# Fitting a nanobody to a charged site on an HNH endonuclease

This site on an HNH endonuclease mixes arginines and acidic residues with exposed backbone and a few hydrophobic side chains. Water already solvates the charged groups well, so a binder that covers them has to replace the interactions they lose.

Target sequence: MTDALFEIPDSERVPAAPAEQLTRGQRRQRLVDARIAASTHPLGYLPLHPQAAHGRDGDGLRCGSCRWRVTIRHHDRTYPKCHYPDHLGRHPRDTACESSDVRAWWPACHDHEEDPT

Starting nanobody (VHH): QWQLVESGGGLVQAGGSLRLSCTASGFTLSDYADGWYRQTAGNEREWVAMIETDGDIGYADSVKGRFTISRDNAKNTVYLQMNSLKPEDTAVYYCATEQHYRGGTRSWGQGTPVTVSS

Structure prediction before any mutation:
């Protein structure tokens, strides 16, 4: 049983073994974690706010408090996007793909603004 | 129309526990990210905890391990279980649900005061 299910992990790789390939969601989570560890916003190209949080937990500003994070409804589902506008009022950070989804816990980018009150 | 109502605040001794509730009417909480914030006099609102539409959760460092956010979709209610309370936790606690349109704002409740006496 165990030997039949055992695949060679990356640390034991002599021949390539794809059986423990990450799901699409797991690959995205690894990318997000790596970007945060490198002090980069998870969207990949944005500098962090000087007071941004540094991970899933802990203090600091996050996208969930940003006025530009919006919920987009498409059919029966909702998707969280960043609608920070370019100078023409377009929303280039929302590519309509899952890769442009913005989680509320993510560290804030340098364009973070609180909701107006 | 859209309303959030916080409850469960009050006066408690340090080391004690409180459970805050936030019930929504006019909309479905699980369609949005929901969170808890707190504010002391003269300061900006401080994020405490948030739960995403898919159940992903985060906490401020100052409350991690002591506070637990949860959501009951059948009751359209989000909770904040606060244990091991400290005087520093004294604040007005607000729940909020994210509803953004271009340049939009979060929907906020009116707040529930929590006082932790030493």
């Amino acid at each position: 049983m165990t030997d039949a299910l055992f695949e060679i992990p990356d640390s034991e790789r002599v021949p390539a073994a794809p059986a423990e390939q990450l799901t699409r969601g797991q690959r995205r989570q690894r990318l997000v974690d790596a970007r945060i560890a490198a002090s980069t916003h998870p969207l990949g190209y944005l500098p962090l706010h000087p007071q941004a949080a540094h991970g899933r937990d802990g203090d600091g500003l996050r996208c969930g408090s940003c006025r530009w994070r919006v919920t987009i409804r498409h059919h029966d589902r909702t998707y969280p996007k960043c609608h920070y506008p370019d100078h023409l009022g377009r929303h280039p950070r929302d590519t309509a793909c899952e890769s442009s989804d913005v989680r509320a816990w993510w560290p804030a980018c340098h364009d973070h603004e609180e909701d107006p009150t | 129309q859209w309303q959030l109502v916080e409850s469960g605040g009050g006066l408690v001794q340090a080391g004690g526990s409180l459970r805050l509730s936030c019930t929504a009417s006019g909309f479905t909480l699980s369609d949005y990210a929901d969170g808890w914030y707190r504010q002391t006099a003269g300061n900006e609102r401080e994020w405490v905890a948030m739960i995403e539409t898919d159940g992903d959760i985060g906490y401020a460092d100052s409350v991690k391990g002591r506070f637990t956010i949860s959501r009951d979709n059948a009751k359209n209610t989000v909770y904040l279980q606060m244990n091991s309370l400290k005087p520093e936790d004294t604040a007005v606690y607000y729940c909020a649900t994210e509803q953004h349109y271009r340049g939009g704002t979060r929907s906020w409740g009116q707040g529930t005061p929590v006082t932790v006496s030493s």

All structures were modelled, and each mutation's effect on binding was computed, not measured. Numbering runs sequentially along each chain and follows no antibody scheme.

## Round 1: Glu52 to Gln

Changing Glu52 to Gln in CDR2 was predicted to be harmful. The glutamate had formed a salt bridge with target Arg69, rested against Arg103 and Ala104, and hydrogen-bonded to the Ala104 backbone. The variant could not be placed reliably, but glutamine is about the same size, so the lost charge was the likely cause.

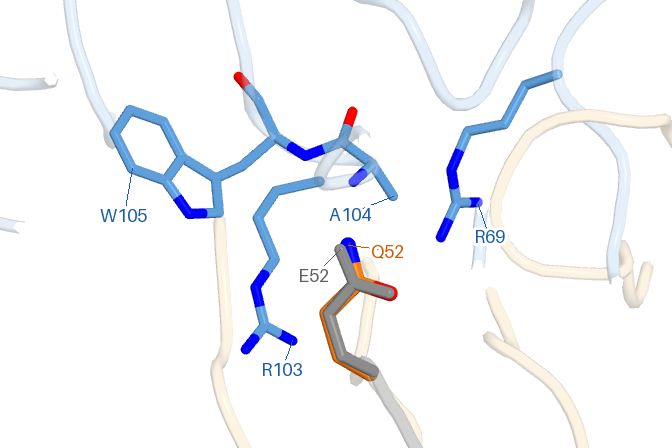
Glu52 to Gln overlaid on the earlier pose, with the old side chain gray, the new one orange, and target Arg69, Arg103 and Ala104 blue. Each close-up shows one of several predicted models, with close polar atoms joined by dashes; the description keeps to bonds found in a majority of the models.

## Round 2: Glu98 to Asp and Tyr101 to Thr

Two CDR3 mutations, Glu98 to Asp and Tyr101 to Thr, together underperformed the start in silico. Glu98 had lain against target Arg69 in a salt bridge, while Tyr101 only grazed target Val70. No dependable pose emerged, and the loss could not be assigned to either mutation.

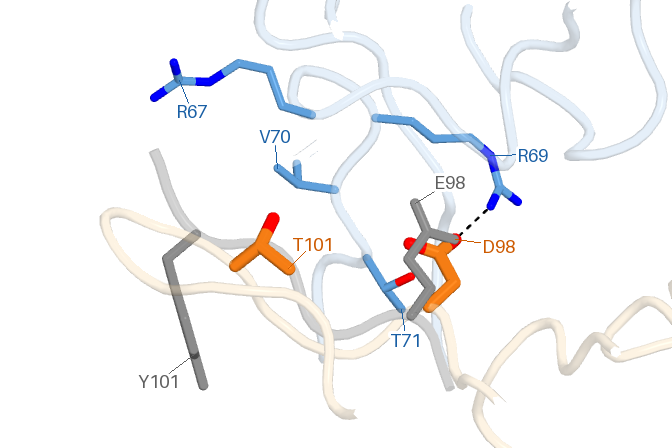
Glu98 to Asp and Tyr101 to Thr near target Arg69, Val70 and Thr71.

## Round 3: His100 to Pro

His100 to Pro in CDR3 was predicted to be harmless, with no gain to carry forward. Histidine had brushed target Arg69, Val70, Thr71 and Asp115, and proline brushed only Thr71. Those glancing contacts apparently contributed little.

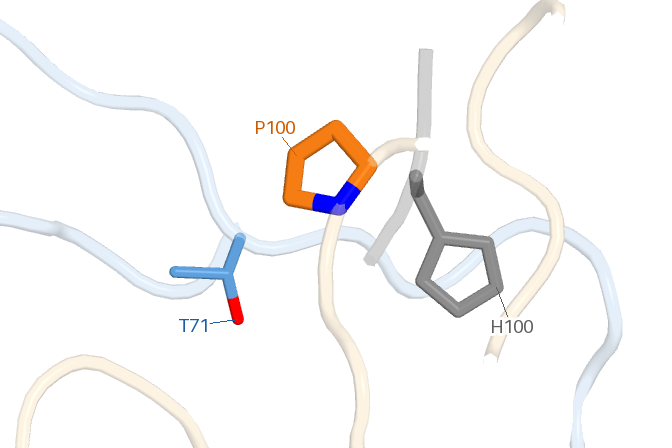
His100 to Pro beside target Thr71, with the old binder overlaid on the new pose.

## Round 4: Glu52 to Asp and Glu98 to Asp

Combining Glu52 to Asp with Glu98 to Asp was predicted to diminish binding. Both glutamates had paired with target Arg69, and aspartate carries the same charge on a chain one methylene shorter. Lost reach was a plausible cause, though there was no reliable pose to check.

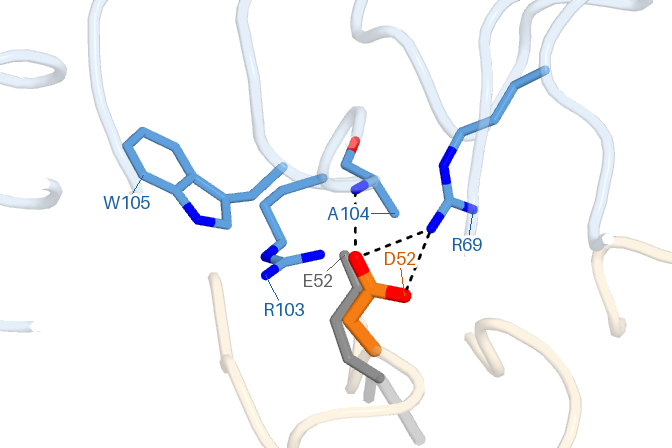
Glu52 to Asp near target Arg69, Arg103 and Ala104.

## Round 5: Arg106 to Lys

Arg106 to Lys in CDR3 left predicted binding about the same and was not kept. Lysine preserved the salt bridge and packing with target Asp115 but lost the hydrogen bond to the target Gly64 backbone. The pose shifted, with some contacts lost in CDR2 and new packing between binder Asp31 and target Arg73. A flexible positive side chain seemed sufficient here.

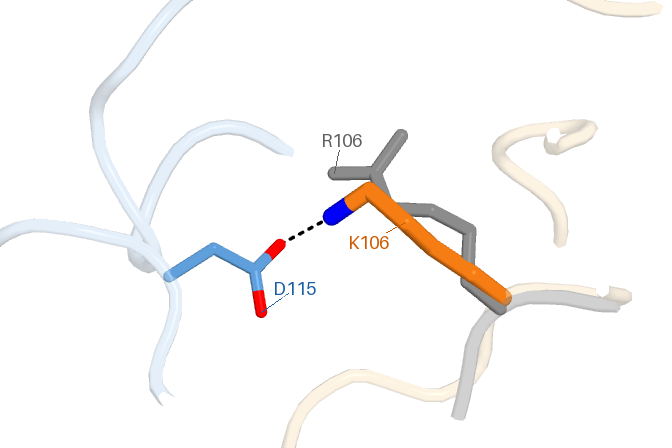
Arg106 to Lys beside target Asp115, with the old binder overlaid on the new pose.

## Round 6: Arg106 to Tyr

With Arg106 changed to Tyr, the nanobody was predicted to bind more weakly. Its placement was uncertain, but a neutral ring cannot form the salt bridge to target Asp115 that arginine and lysine shared, which suggested that the charge mattered.

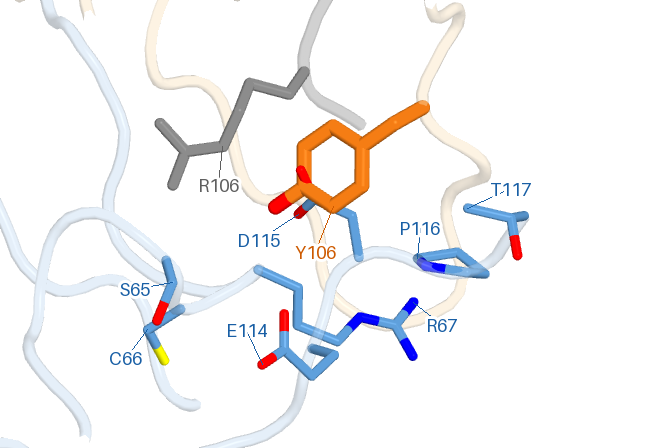
Arg106 to Tyr overlaid on the earlier pose, near target Cys66, Glu114 and Asp115.

## Round 7: Glu52 to Asp

On its own, Glu52 to Asp was predicted to be very harmful. No trustworthy pose was found, but the shorter acid probably could not reach both target Arg69 and the Ala104 backbone. Together with round 1, this pointed to a need for both length and charge. The contacts did not explain why the double mutation in round 4 suffered less.

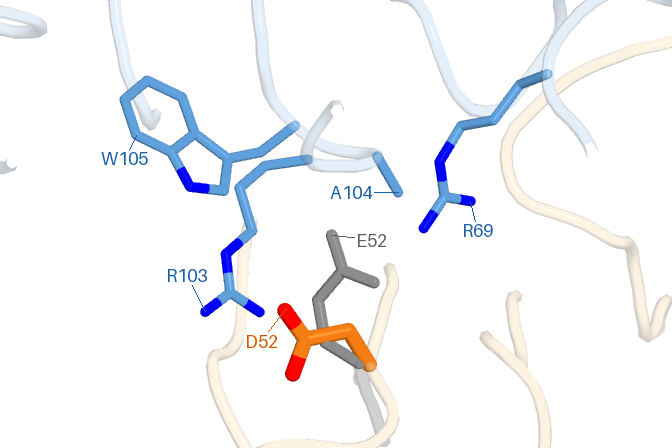
Glu52 to Asp overlaid on the earlier pose, near target Arg69, Arg103 and Ala104.

## Round 8: Glu98 to Trp

Glu98 to Trp underperformed by a wide margin in silico, leaving the start as the best design so far. Tryptophan removed a negative partner for target Arg69 and may also have crowded the site, although the complex could not be modelled with confidence.

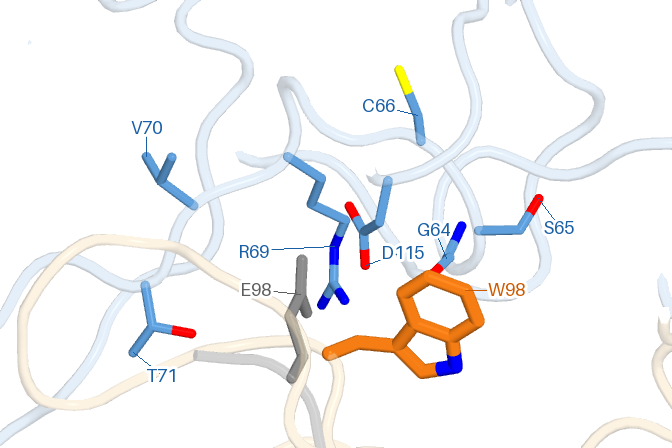
Glu98 to Trp overlaid on the earlier pose, near target Arg69, Val70 and Thr71.

## Round 9: Gly58 to Thr and Gln99 to Ile

Gly58 to Thr in CDR2 and Gln99 to Ile in CDR3 were together predicted to boost binding, and both were carried forward. Glycine had only skimmed target Arg56 and Asp57, whereas threonine supplied a side chain that sat against target Trp105. Position 99 made no steady target contact in either form.

Binder Glu52 and Asp56 gained salt bridges to target Arg103, and binder Trp108 settled against target Asp115. Losses included the hydrogen bond from binder Asp56 to target Trp105. The new packing may have helped, but neither mutation was tested alone.

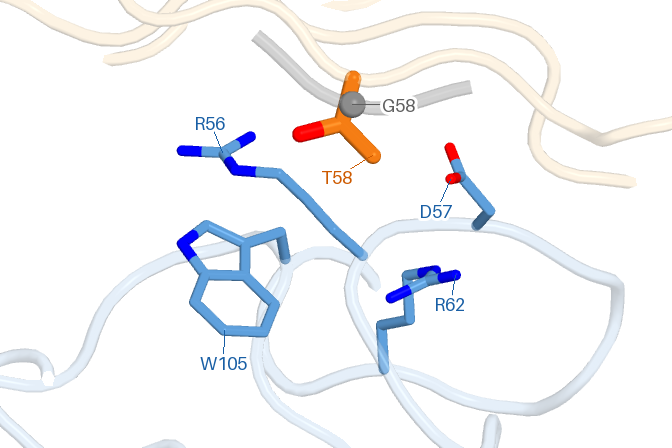
Gly58 to Thr near target Arg56, Asp57 and Trp105.

## Round 10: Glu98 to Asp

Against the new best design so far, Glu98 to Asp was predicted to be harmful and was dropped. Aspartate kept the salt bridge to target Arg69 and a hydrogen bond to Thr71, but lost the packing against Arg69 and a backbone hydrogen bond with Thr71. Glutamate's extra methylene seemed to allow a closer fit.

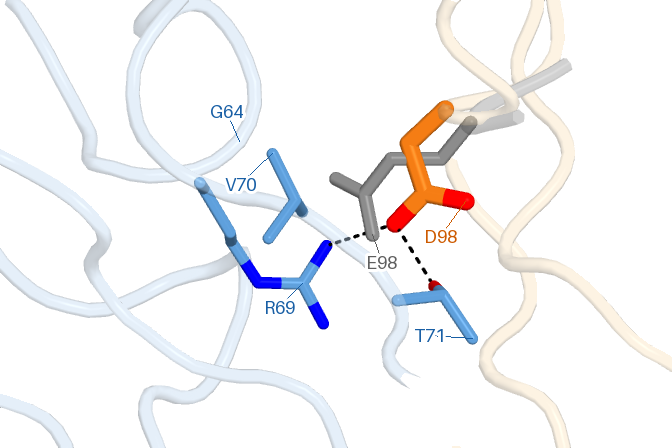
Glu98 to Asp beside target Arg69, Val70 and Thr71.

## Round 11: Gly103 to Arg

Gly103 to Arg in CDR3 probably underperformed in silico and was not kept. Glycine had lightly touched target Arg67 and Trp68, while arginine found no steady partner. Binder Arg106 also lost a hydrogen bond to the target Cys66 backbone, and binder Trp108 lost its packing with target Asp115. Charge repulsion or reduced loop flexibility could have contributed.

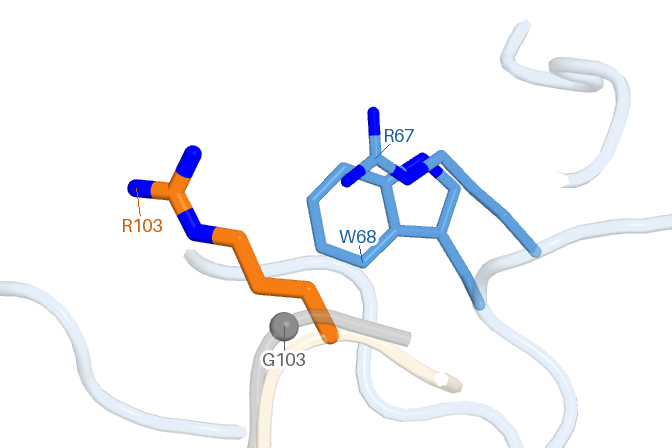
Binder Gly103 to Arg near target Arg67 and Trp68.

## Round 12: Glu52 to Asp

Made in the best design so far, Glu52 to Asp was again predicted to diminish binding sharply and was discarded. Glutamate here bridged both target Arg69 and Arg103 while hydrogen-bonding to the Ala104 backbone. Aspartate gave no credible pose and was presumably too short to span those partners.

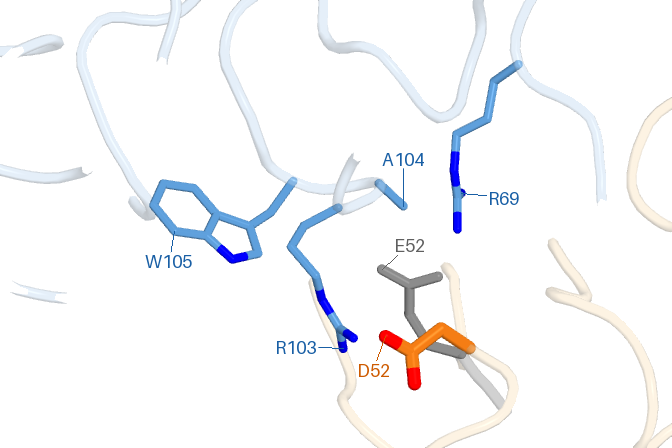
Glu52 to Asp overlaid on the earlier pose, among target Arg69, Arg103, Ala104 and Trp105.

## Round 13: Asp31 to Ser

The CDR1 variant Asp31 to Ser was predicted to bind more weakly, so aspartate stayed. The backbone hydrogen bond to target Thr78 survived, but the salt bridge to target Arg73 became an ordinary hydrogen bond. A neutral hydroxyl appeared to be a poorer partner for that arginine.

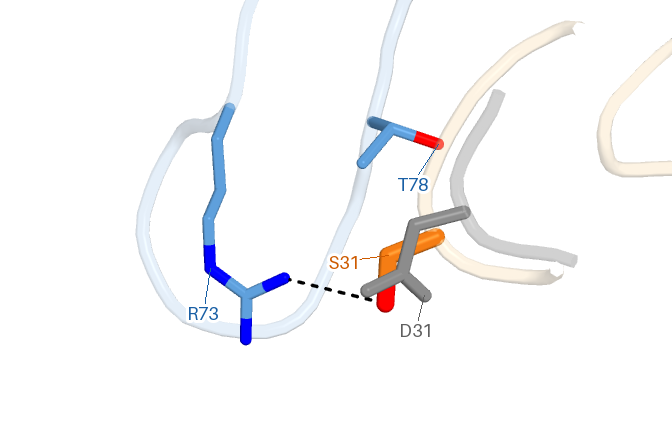
Asp31 to Ser beside target Arg73 and Thr78.

## Round 14: Thr105 to Tyr

Thr105 to Tyr in CDR3 outperformed the best design so far in silico and was kept. Threonine had leaned on target Pro116, whereas tyrosine lay against target Trp68 and Val70, where its broad ring plausibly buried more nonpolar surface.

Binder Tyr32 gained a hydrogen bond to target Arg73, and framework Trp47 traded contact with target Arg62 for packing and a hydrogen bond at target Gly64. Binder Met50 and Asp61 each lost some packing.

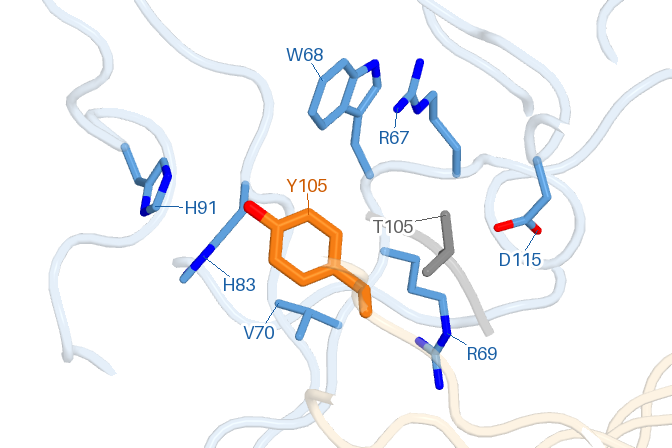
Binder Thr105 to Tyr near target Trp68, Val70 and His83.

## Round 15: Ile57 to Thr

Ile57 to Thr in CDR2 was predicted to be helpful and was carried forward. Both residues merely grazed target Arg56, so direct contacts did not explain the gain. The effect may have been indirect, since binder Met50 regained its packing against target Gly64 and binder Lys64 gained a hydrogen bond to the target Asp57 backbone.

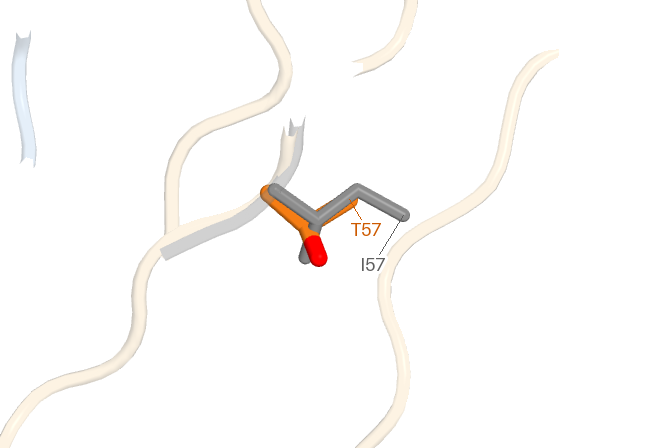
Binder Ile57 to Thr, with no target residue close enough to be drawn.

## Round 16: Glu98 to Asp

In this background, Glu98 to Asp was predicted to be very harmful and was rejected. Aspartate still contacted target Val70 and hydrogen-bonded to Thr71, but lost both the salt bridge and the packing with Arg69. Binder Tyr32, Ala33 and Trp47 also lost hydrogen bonds to the target. The shorter acid apparently could no longer serve Arg69 and Thr71 at once, which may explain the heavier penalty than in round 10.

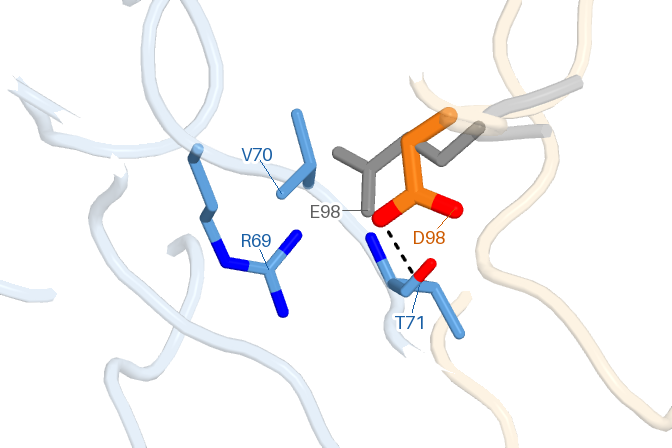
Glu98 to Asp near target Arg69, Val70 and Thr71.

## The resulting design

The overall best design came from round 15 and carried Ile57 to Thr, Gly58 to Thr, Gln99 to Ile and Thr105 to Tyr. It was predicted to bind far more tightly than the start, with a confidently modelled interface.

Final sequence: QWQLVESGGGLVQAGGSLRLSCTASGFTLSDYADGWYRQTAGNEREWVAMIETDGDTTYADSVKGRFTISRDNAKNTVYLQMNSLKPEDTAVYYCATEIHYRGGYRSWGQGTPVTVSS

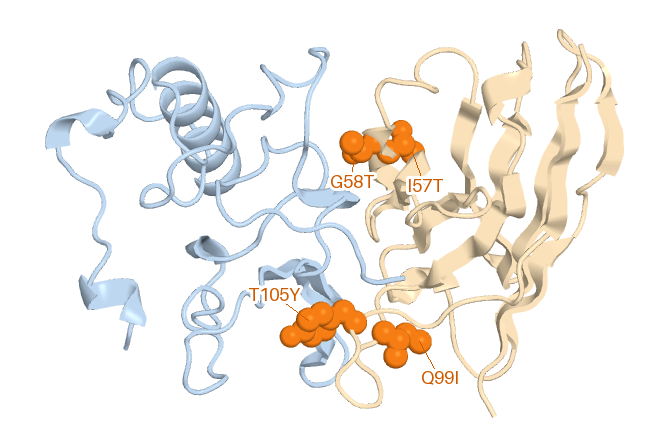
The final complex, with the target pale blue, the binder pale orange and the side chains that differ from the start as orange spheres.

## What this target wants from a binder

The predictions favored acids facing the target's arginines: binder Glu52 against Arg69 and Arg103, Glu98 against Arg69, and Asp31 against Arg73. Opposite target Asp115, they favored a positive charge at binder position 106, where lysine did about as well as arginine in the starting design.

Around those charge pairs, they favored tyrosine at binder position 105 against target Trp68, Val70 and His83. They also favored binder Thr58, against target Ala104 and Trp105, together with binder Ile99, and threonine at position 57 for less clear reasons. Position 100 tolerated proline.

By these predictions, the changes to avoid were shortening either glutamate, removing the charge at 31, 52 or 106, putting tryptophan at 98 and, less certainly, putting arginine at binder position 103.